Side-chain choices in a minibinder for a SpoIIAA-like protein

The binder covers a mixed surface near the N-terminus of its target, a SpoIIAA-like protein from Maricaulis. A strand and a helix supply nonpolar side chains, with acidic residues along the helix and arginines in and just beyond the strand. All structures and binding outcomes here are computational estimates, and none has been measured.

Target sequence: MSFSRIIPHRAAGYIEVVFDGHEDWLSAVDTIELIVAAVEQLDVQRVLLDFRLVDMRIAVSEAPHVAEFFHKFAYQKMSIGIIQAGDLRACATINAFANNMLAQGHEVVCLEAAADVVAWIGTPATGLRRAS

Starting minibinder, 93 residues: SEELKRKLRESIARSERALGRLEDAYAKAVASASGTPPMLNAVDEMQLIIFKLERTLRKSIAAERTGDKEQAEYLVGKGESVIRQAEAAIARS

Here is the predicted structure of the unmutated complex.
């Protein structure tokens, strides 16, 4: 069972998503839909995904399908920060997801140290939109 | 199974009650936090949980109607989780 929590930080310009527990295809789809809804409702495009407590049940081979779903459902450019899981198998799935999101034109950064997380939070959103 | 159908109906009923309580708490929180930026995150979180609960409820009703066992099993667990989040948000309000 997944206990994902979506924590808004509107003034800081991002949404924090904490994964705690079982993450499979159904829960991933649900979480993605909720993230996109939060992005739209709060008008923020920066999302911090915290996988430190995740029980990852999605295989590495399935990660591209998760990323494709995210890309199609969001249908806008996202800025994603990732705090890695402690488990190596979960990290492999998360890395595959991140690489596929990058390939689809999203900004994705894997954050390895606490200082990297602080720096990512402090980075302005893509605040100046070019007319295009 | 009959047990899964009963659990899903119970989950729907509990979700409807939690939604009503959370909507009431949200309305009070909005009234209290009007024009107060530091309270915005808490109000935003309640709004997102309302959305989660409504969505889970809609999907649960659809799963009951169609008899989709895999969805029903997932949604019973999801409903339990979202109800706990709603109760926690109410308690913090």
């Amino acid at each position: 069972m997944s206990f994902s929590r979506i924590i808004p930080h509107r003034a800081a310009g991002y949404i924090e998503v904490v994964f705690d527990g079982h993450e499979d295809w159904l829960s991933a789809v649900d979480t993605i839909e909720l993230i996109v809804a939060a992005v739209e409702q709060l008008d923020v495009q920066r999302v911090l995904l915290d996988f430190r407590l995740v029980d990852m049940r999605i295989a590495v081979s399935e990660a591209p399908h998760v990323a494709e779903f995210f890309h199609k459902f969001a249908y806008q450019k996202m800025s994603i920060g990732i705090i890695q899981a402690g488990d190596l198998r979960a990290c492999a799935t998360i890395n595959a997801f991140a690489n596929n999101m990058l390939a689809q034109g999203h900004e994705v950064v894997c954050l390895e140290a606490a200082a990297d997380v602080v720096a990512w939070i402090g980075t302005p959103a893509t605040g100046l939109r070019r007319a295009s | 199974s009959e047990e899964l159908k009963r659990k899903l109906r119970e989950s729907i009923a509990r979700s409807e009650r939690a939604l009503g309580r959370l909507e009431d708490a949200y309305a009070k929180a909005v009234a209290s936090a009007s024009g107060t930026p530091p309270m915005l995150n808490a109000v935003d979180e309640m709004q997102l949980i309302i959305f989660k609960l409504e969505r889970t409820l809609r999907k649960s009703i659809a799963a009951e109607r169609t008899g989709d066992k895999e969805q029903a099993e997932y949604l019973v667990g999801k409903g339990e989780s979202v109800i706990r989040q709603a109760e926690a948000a109410i308690a913090r309000s």

The starting binder meets this surface mainly through helix 2. Its Leu48 lies against target Pro8 and Ala38, and its Phe51 against target Leu34 and Ala37. On one side, binder Asp44 forms a salt bridge with target Arg10; on the other, binder Arg55 and Lys59 pair with target Asp30 and Glu33. Helix 3 adds further contacts. Each step edits the baseline, meaning the best design so far, and is judged against it.

Step 1. The Y74L variant looks like a far worse binder than the baseline in the prediction. Tyr74, on binder helix 3, rests against target Leu26, Ser27 and Asp30 and hydrogen-bonds to Asp30. With leucine, the binder cannot be placed reliably. Leucine is hydrophobic but shorter and branched, so it may cover this patch less well than a flat ring. Tyr74 stays.

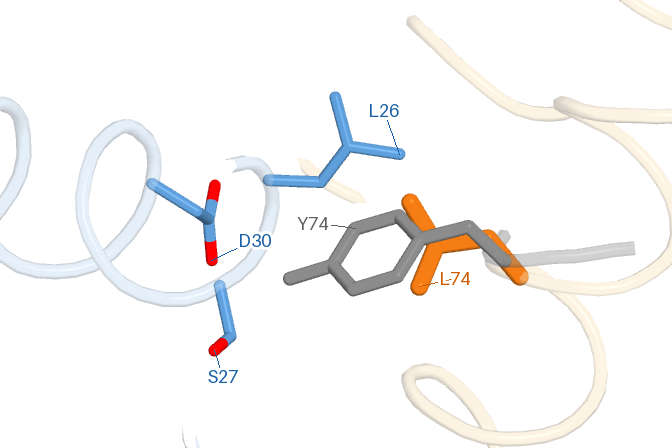
Y74L beside target Leu26, Ser27 and Asp30, with the old side chain in gray, the new one in orange and target residues in blue. The close-ups each come from a single predicted structure, whose polar contacts are dashed; the discussion ignores those that don't recur across predictions.

Step 2. Compared with the baseline, the binder carrying N41L shows a large loss of predicted affinity. Asn41, on binder helix 2, only grazes target Pro8, His9 and Arg10, and the leucine variant has no dependable bound arrangement. Such light contact hardly explains the size of the loss, though the polar amide may matter. The edit is dropped.

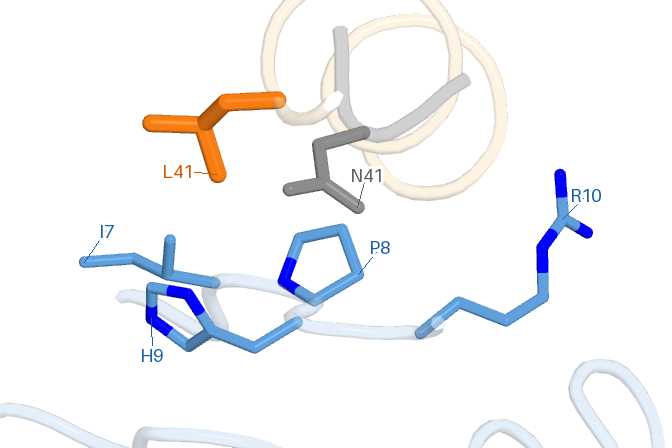
N41L with target Ile7, Pro8, His9 and Arg10.

Step 3. N41Y is a probable impairment of binding, and a large one. A bulky ring replaces the amide at the edge of target Pro8, His9 and Arg10, and the modelled complex again becomes uncertain. Together with leucine, this suggests that the position prefers a compact polar side chain. The binder keeps Asn41.

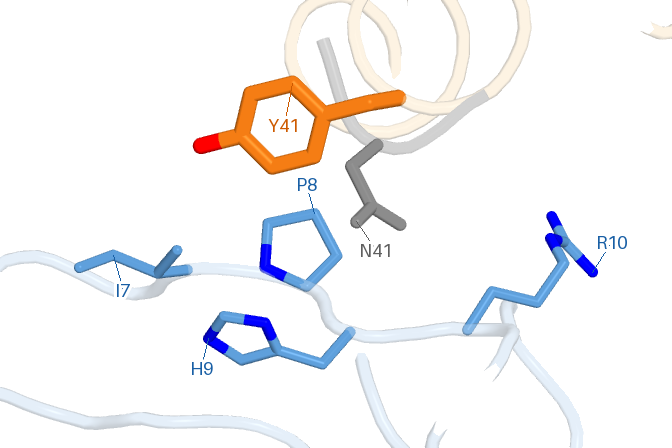
N41Y near the target stretch from Ile7 to Arg10.

Step 4. With K59N, predicted target binding is diminished. Lys59, on binder helix 2, forms salt bridges with target Asp30 and Glu33. Asparagine has neither the charge nor the reach of lysine, which plausibly accounts for the decline, although its own contacts cannot be assigned with confidence. The baseline is unchanged.

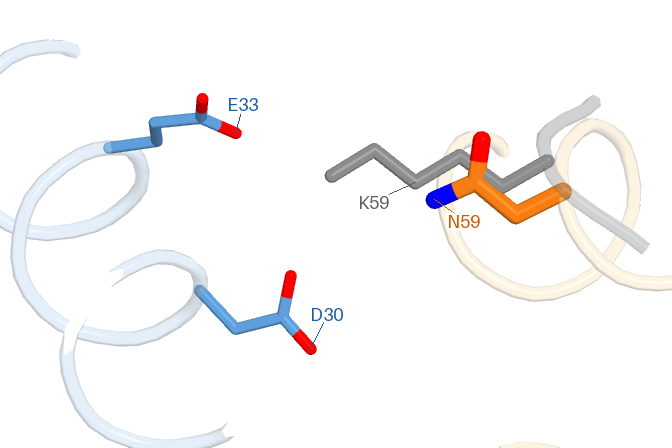
K59N with target Asp30 and Glu33.

Step 5. The K59Q variant is predicted to bind neither better nor worse than the baseline. Glutamine gives up the salt bridges to target Asp30 and Glu33 and makes no lasting contact in return. Charge alone therefore cannot explain the previous step; glutamine's greater length or better fit to a helix may set it apart from asparagine. The binder retains Lys59.

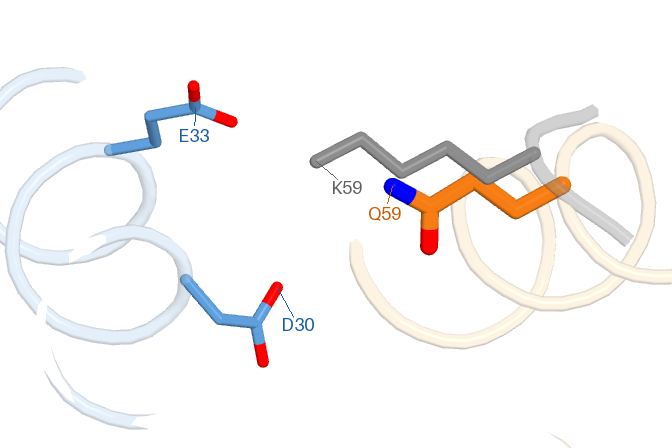
K59Q alongside target Asp30 and Glu33.

Step 6. Relative to the baseline, the binder carrying Y74N shows a loss of computed affinity. The ring that covers target Leu26, Ser27 and Asp30 is gone, and no trustworthy placement emerges. Asparagine can form hydrogen bonds, as tyrosine does, but a short polar group is apparently a poor substitute here. The edit is set aside.

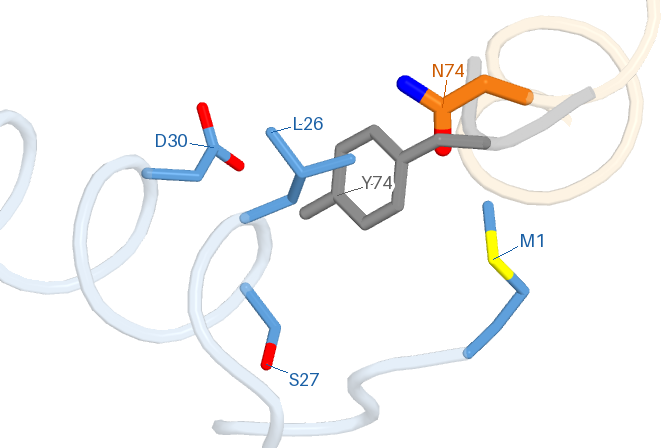
Y74N with target Met1, Leu26, Ser27 and Asp30.

Step 7. K59A probably impairs binding, according to the prediction. Alanine cannot pair with target Asp30 and Glu33, and the binder's position is left unresolved. Since alanine suits helices well, helix preference alone does not explain this series. Length fits better: lysine and glutamine are tolerated, whereas the shorter asparagine and alanine lose ground. Binder Lys59 stays.

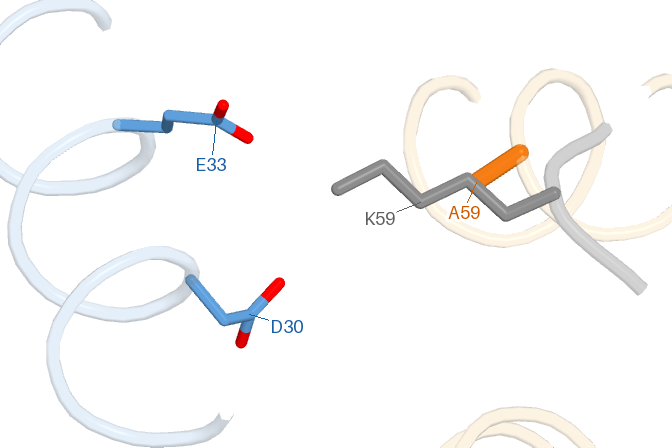
K59A near target Asp30 and Glu33.

Step 8. With G77S, modelled target binding is preserved. Gly77, on binder helix 3, just brushes target Met1, while serine packs against it. Met1 lies in a loop at the end of the chain, where mobility may make an added contact worth little. The edit is not carried forward.

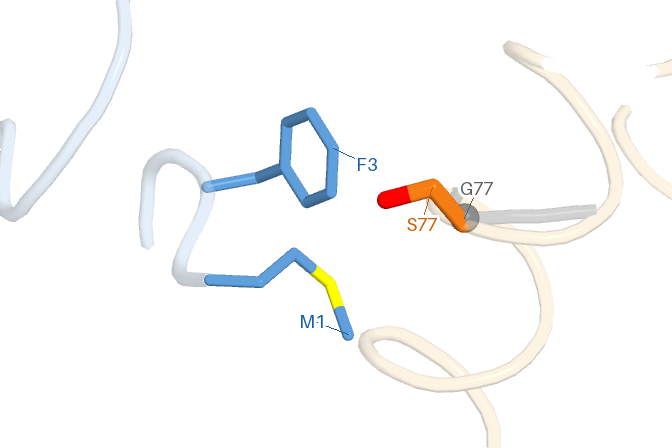
G77S with target Met1 and Phe3.

Step 9. The G77I variant looks about equal to the baseline in predicted binding. Isoleucine also settles against target Met1, offering much more nonpolar surface than glycine or serine. That such different side chains fare alike suggests a permissive spot at the rim of the interface. The binder keeps Gly77.

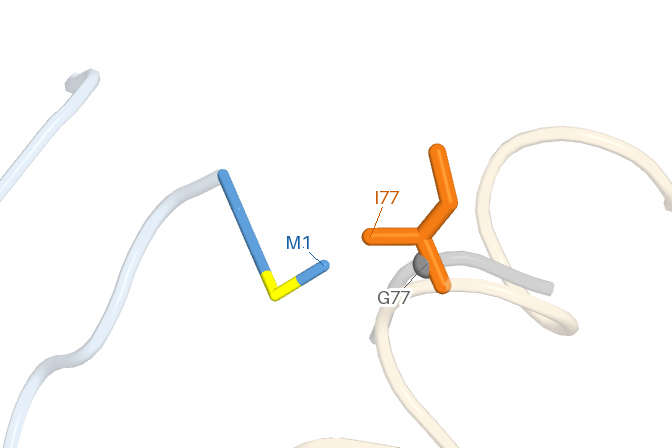
G77I beside target Met1.

Step 10. In comparison to the baseline, the binder carrying Y74F shows a large gain in predicted affinity. Phenylalanine keeps the packing against target Leu26, Ser27 and Asp30 but lacks the hydrogen bond to Asp30, and binder Lys59 also loses its salt bridge to that residue. Given the leucine and asparagine results, the ring seems to be the useful part. Lost contacts do not explain a gain; perhaps removing water from the hydroxyl costs more than its hydrogen bond repays. Y74F becomes the baseline.

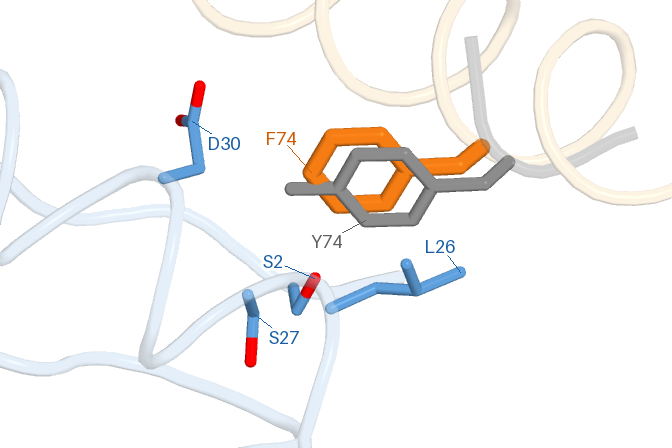
Y74F with target Ser2, Leu26, Ser27 and Asp30.

Step 11. A88E is a probable wash for predicted binding. Neither alanine nor glutamate at this site on binder helix 3 holds a contact with the target, so the added charge finds no steady partner. Elsewhere, binder Arg55 stops packing against target Glu33, with no evident cost. The edit is not kept.

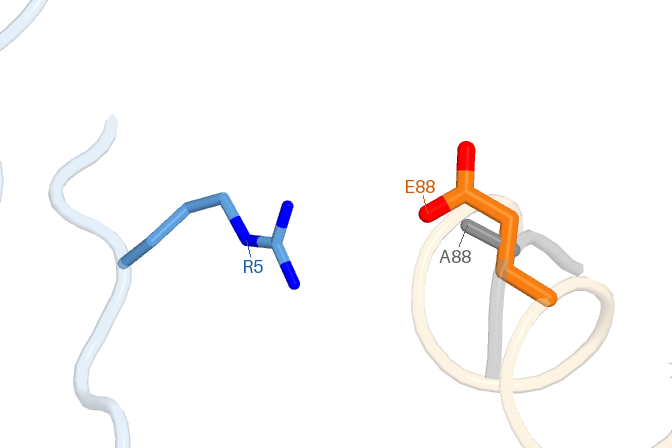
A88E shown with target Arg5.

Step 12. With D44I, computed target binding is greatly diminished. Asp44, on binder helix 2, sits against target Pro8 and Leu42 and forms a salt bridge with Arg10. Isoleucine might seem suited to the two nonpolar neighbours, yet it yields no reliable complex. Losing the charge pair is a likely cause, and the branched shape may also fit poorly. Asp44 stays.

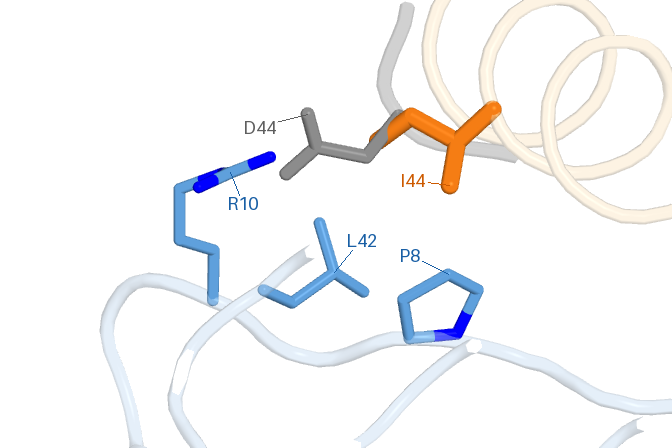
D44I among target Pro8, Arg10 and Leu42.

Step 13. The E70V variant looks like a better binder than the baseline in the model. Glu70, on binder helix 3, packs against target Leu26, whereas valine only skims it. Elsewhere, binder Gln47 gains packing and a hydrogen bond with target Gln41. The benefit may come from removing a charge beside a leucine or from a small shift in how the binder sits. The baseline is now E70V+Y74F.

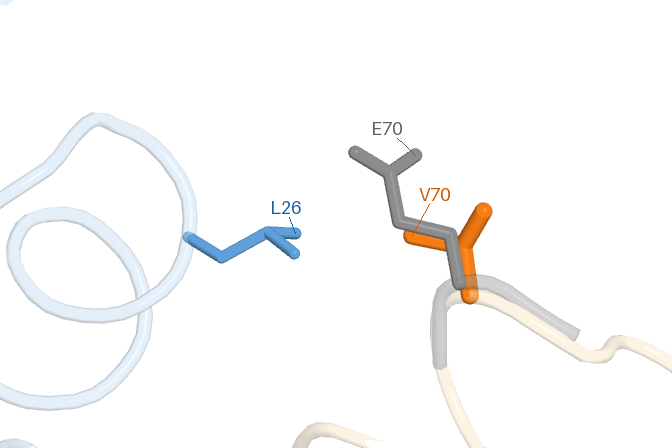
E70V next to target Leu26.

Step 14. Against the baseline, the binder carrying F51Q shows a large loss of expected affinity. Phe51, on binder helix 2, covers target Leu34 and Ala37; glutamine instead hydrogen-bonds to target Gln41. Binder Lys59 also regains its salt bridge with target Asp30, and binder Gln85 bonds to the backbone of target Ser4. These polar additions apparently cannot replace the burial of a hydrophobic patch. Phe51 is retained.

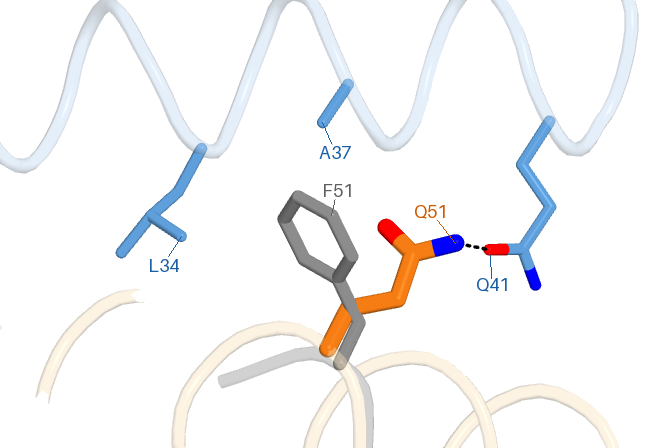
F51Q with target Leu34, Ala37 and Gln41.

Step 15. K78F is predicted to impair binding severely. Lys78, on binder helix 3, forms a salt bridge with target Asp30, and the phenylalanine variant cannot be positioned with confidence. The edit probably removes a useful countercharge while putting a rigid nonpolar ring beside a carboxylate. The baseline stands.

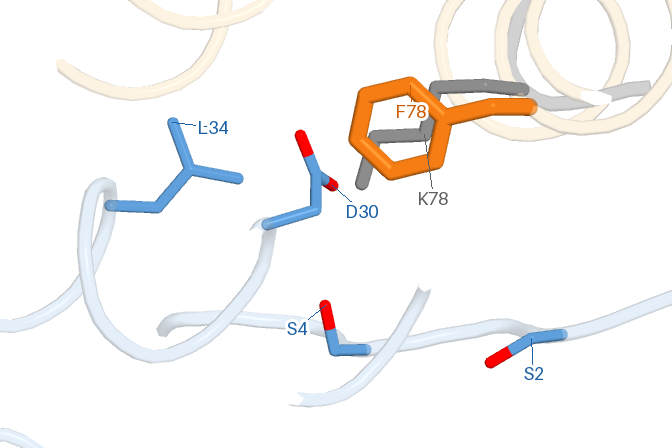
K78F laid onto the earlier design's pose, with target Ser2, Ser4, Asp30 and Leu34.

Step 16. With G77S, now made on E70V+Y74F, predicted target binding is again preserved. This time serine, like glycine, makes only glancing contact with target Met1, and the hydrogen bond from binder Gln47 to target Gln41 disappears. That bond is thus unlikely to be the main source of the gain in step 13. Binder Gly77 stays.

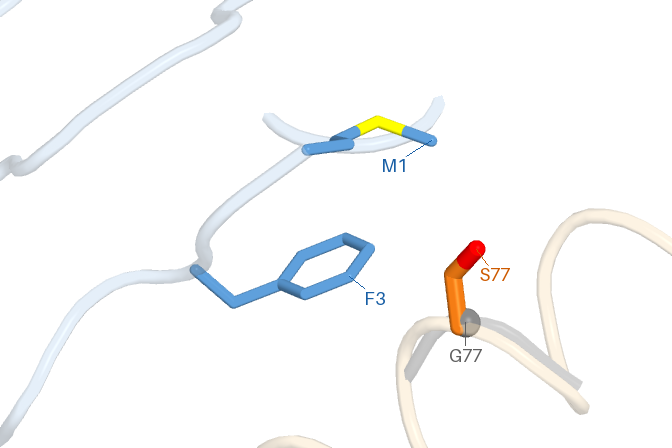
G77S shown with target Met1 and Phe3.

Step 17. The K52N variant is predicted to be a better binder than the baseline. Lys52, on binder helix 2, lies against target Ile6 and Leu34, and asparagine keeps only the Leu34 contact. Meanwhile, binder Lys78 gains packing against target Asp30, and binder Gln85 hydrogen-bonds to the backbone of target Ser4. A shorter, neutral residue may avoid burying a charge among nonpolar groups and let helix 3 settle closer. K52N is carried forward.

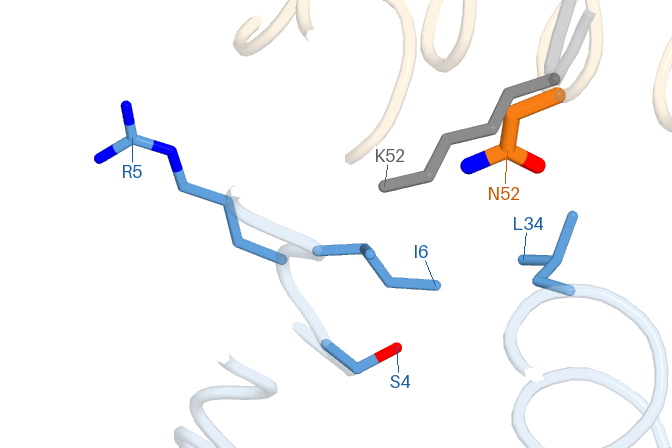
K52N with target Ser4, Arg5, Ile6 and Leu34.

The best design in the series is K52N+E70V+Y74F. It ranks far above the start in predicted binding, and its interface is modelled with confidence.

Final sequence: SEELKRKLRESIARSERALGRLEDAYAKAVASASGTPPMLNAVDEMQLIIFNLERTLRKSIAAERTGDKVQAEFLVGKGESVIRQAEAAIARS

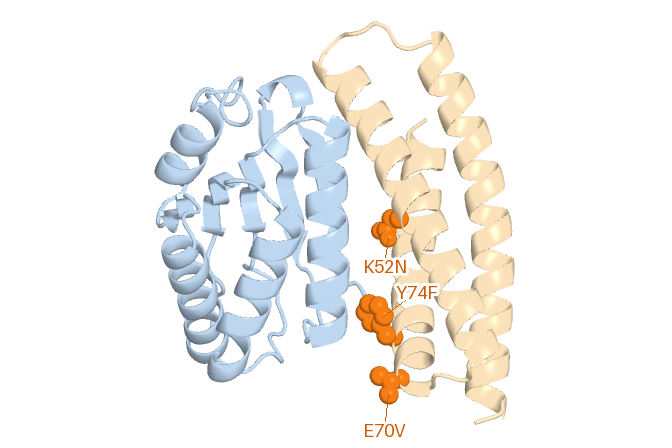
The whole final complex, with the target in pale blue, the binder in pale orange and the side chains of K52N+E70V+Y74F as orange spheres.

For this target, the predictions favor hydrophobic packing bordered by matched charges. Binder Phe51 covers target Leu34 and Ala37, and binder Phe74 covers target Phe3, Leu26, Ser27 and Asp30; phenylalanine is the best residue tried at both sites. Binder Asp44 pairs with target Arg10, and binder Lys78 with target Asp30. Position 59 appears to need a long polar side chain, and in the final model its lysine again reaches both target Asp30 and Glu33. Binder Leu48 adds nonpolar packing, Arg55 pairs with those same acids and Glu45 pairs with target Arg5, although no edit tests these three.

Compact, neutral side chains are favored at three further binder sites: Asn41, which in the final model hydrogen-bonds to the backbone of target Arg10; Asn52, beside target Leu34; and Val70, near target Leu26. Binder positions 77 and 88 tolerate the edits tried without benefiting from them.

The predictions argue against removing the ring at binder position 51 or 74, shortening position 59 to asparagine or alanine, and placing bulky hydrophobic residues at 41, 44 or 78. They also caution against adding hydrogen bonds at the expense of covering the target's nonpolar patches.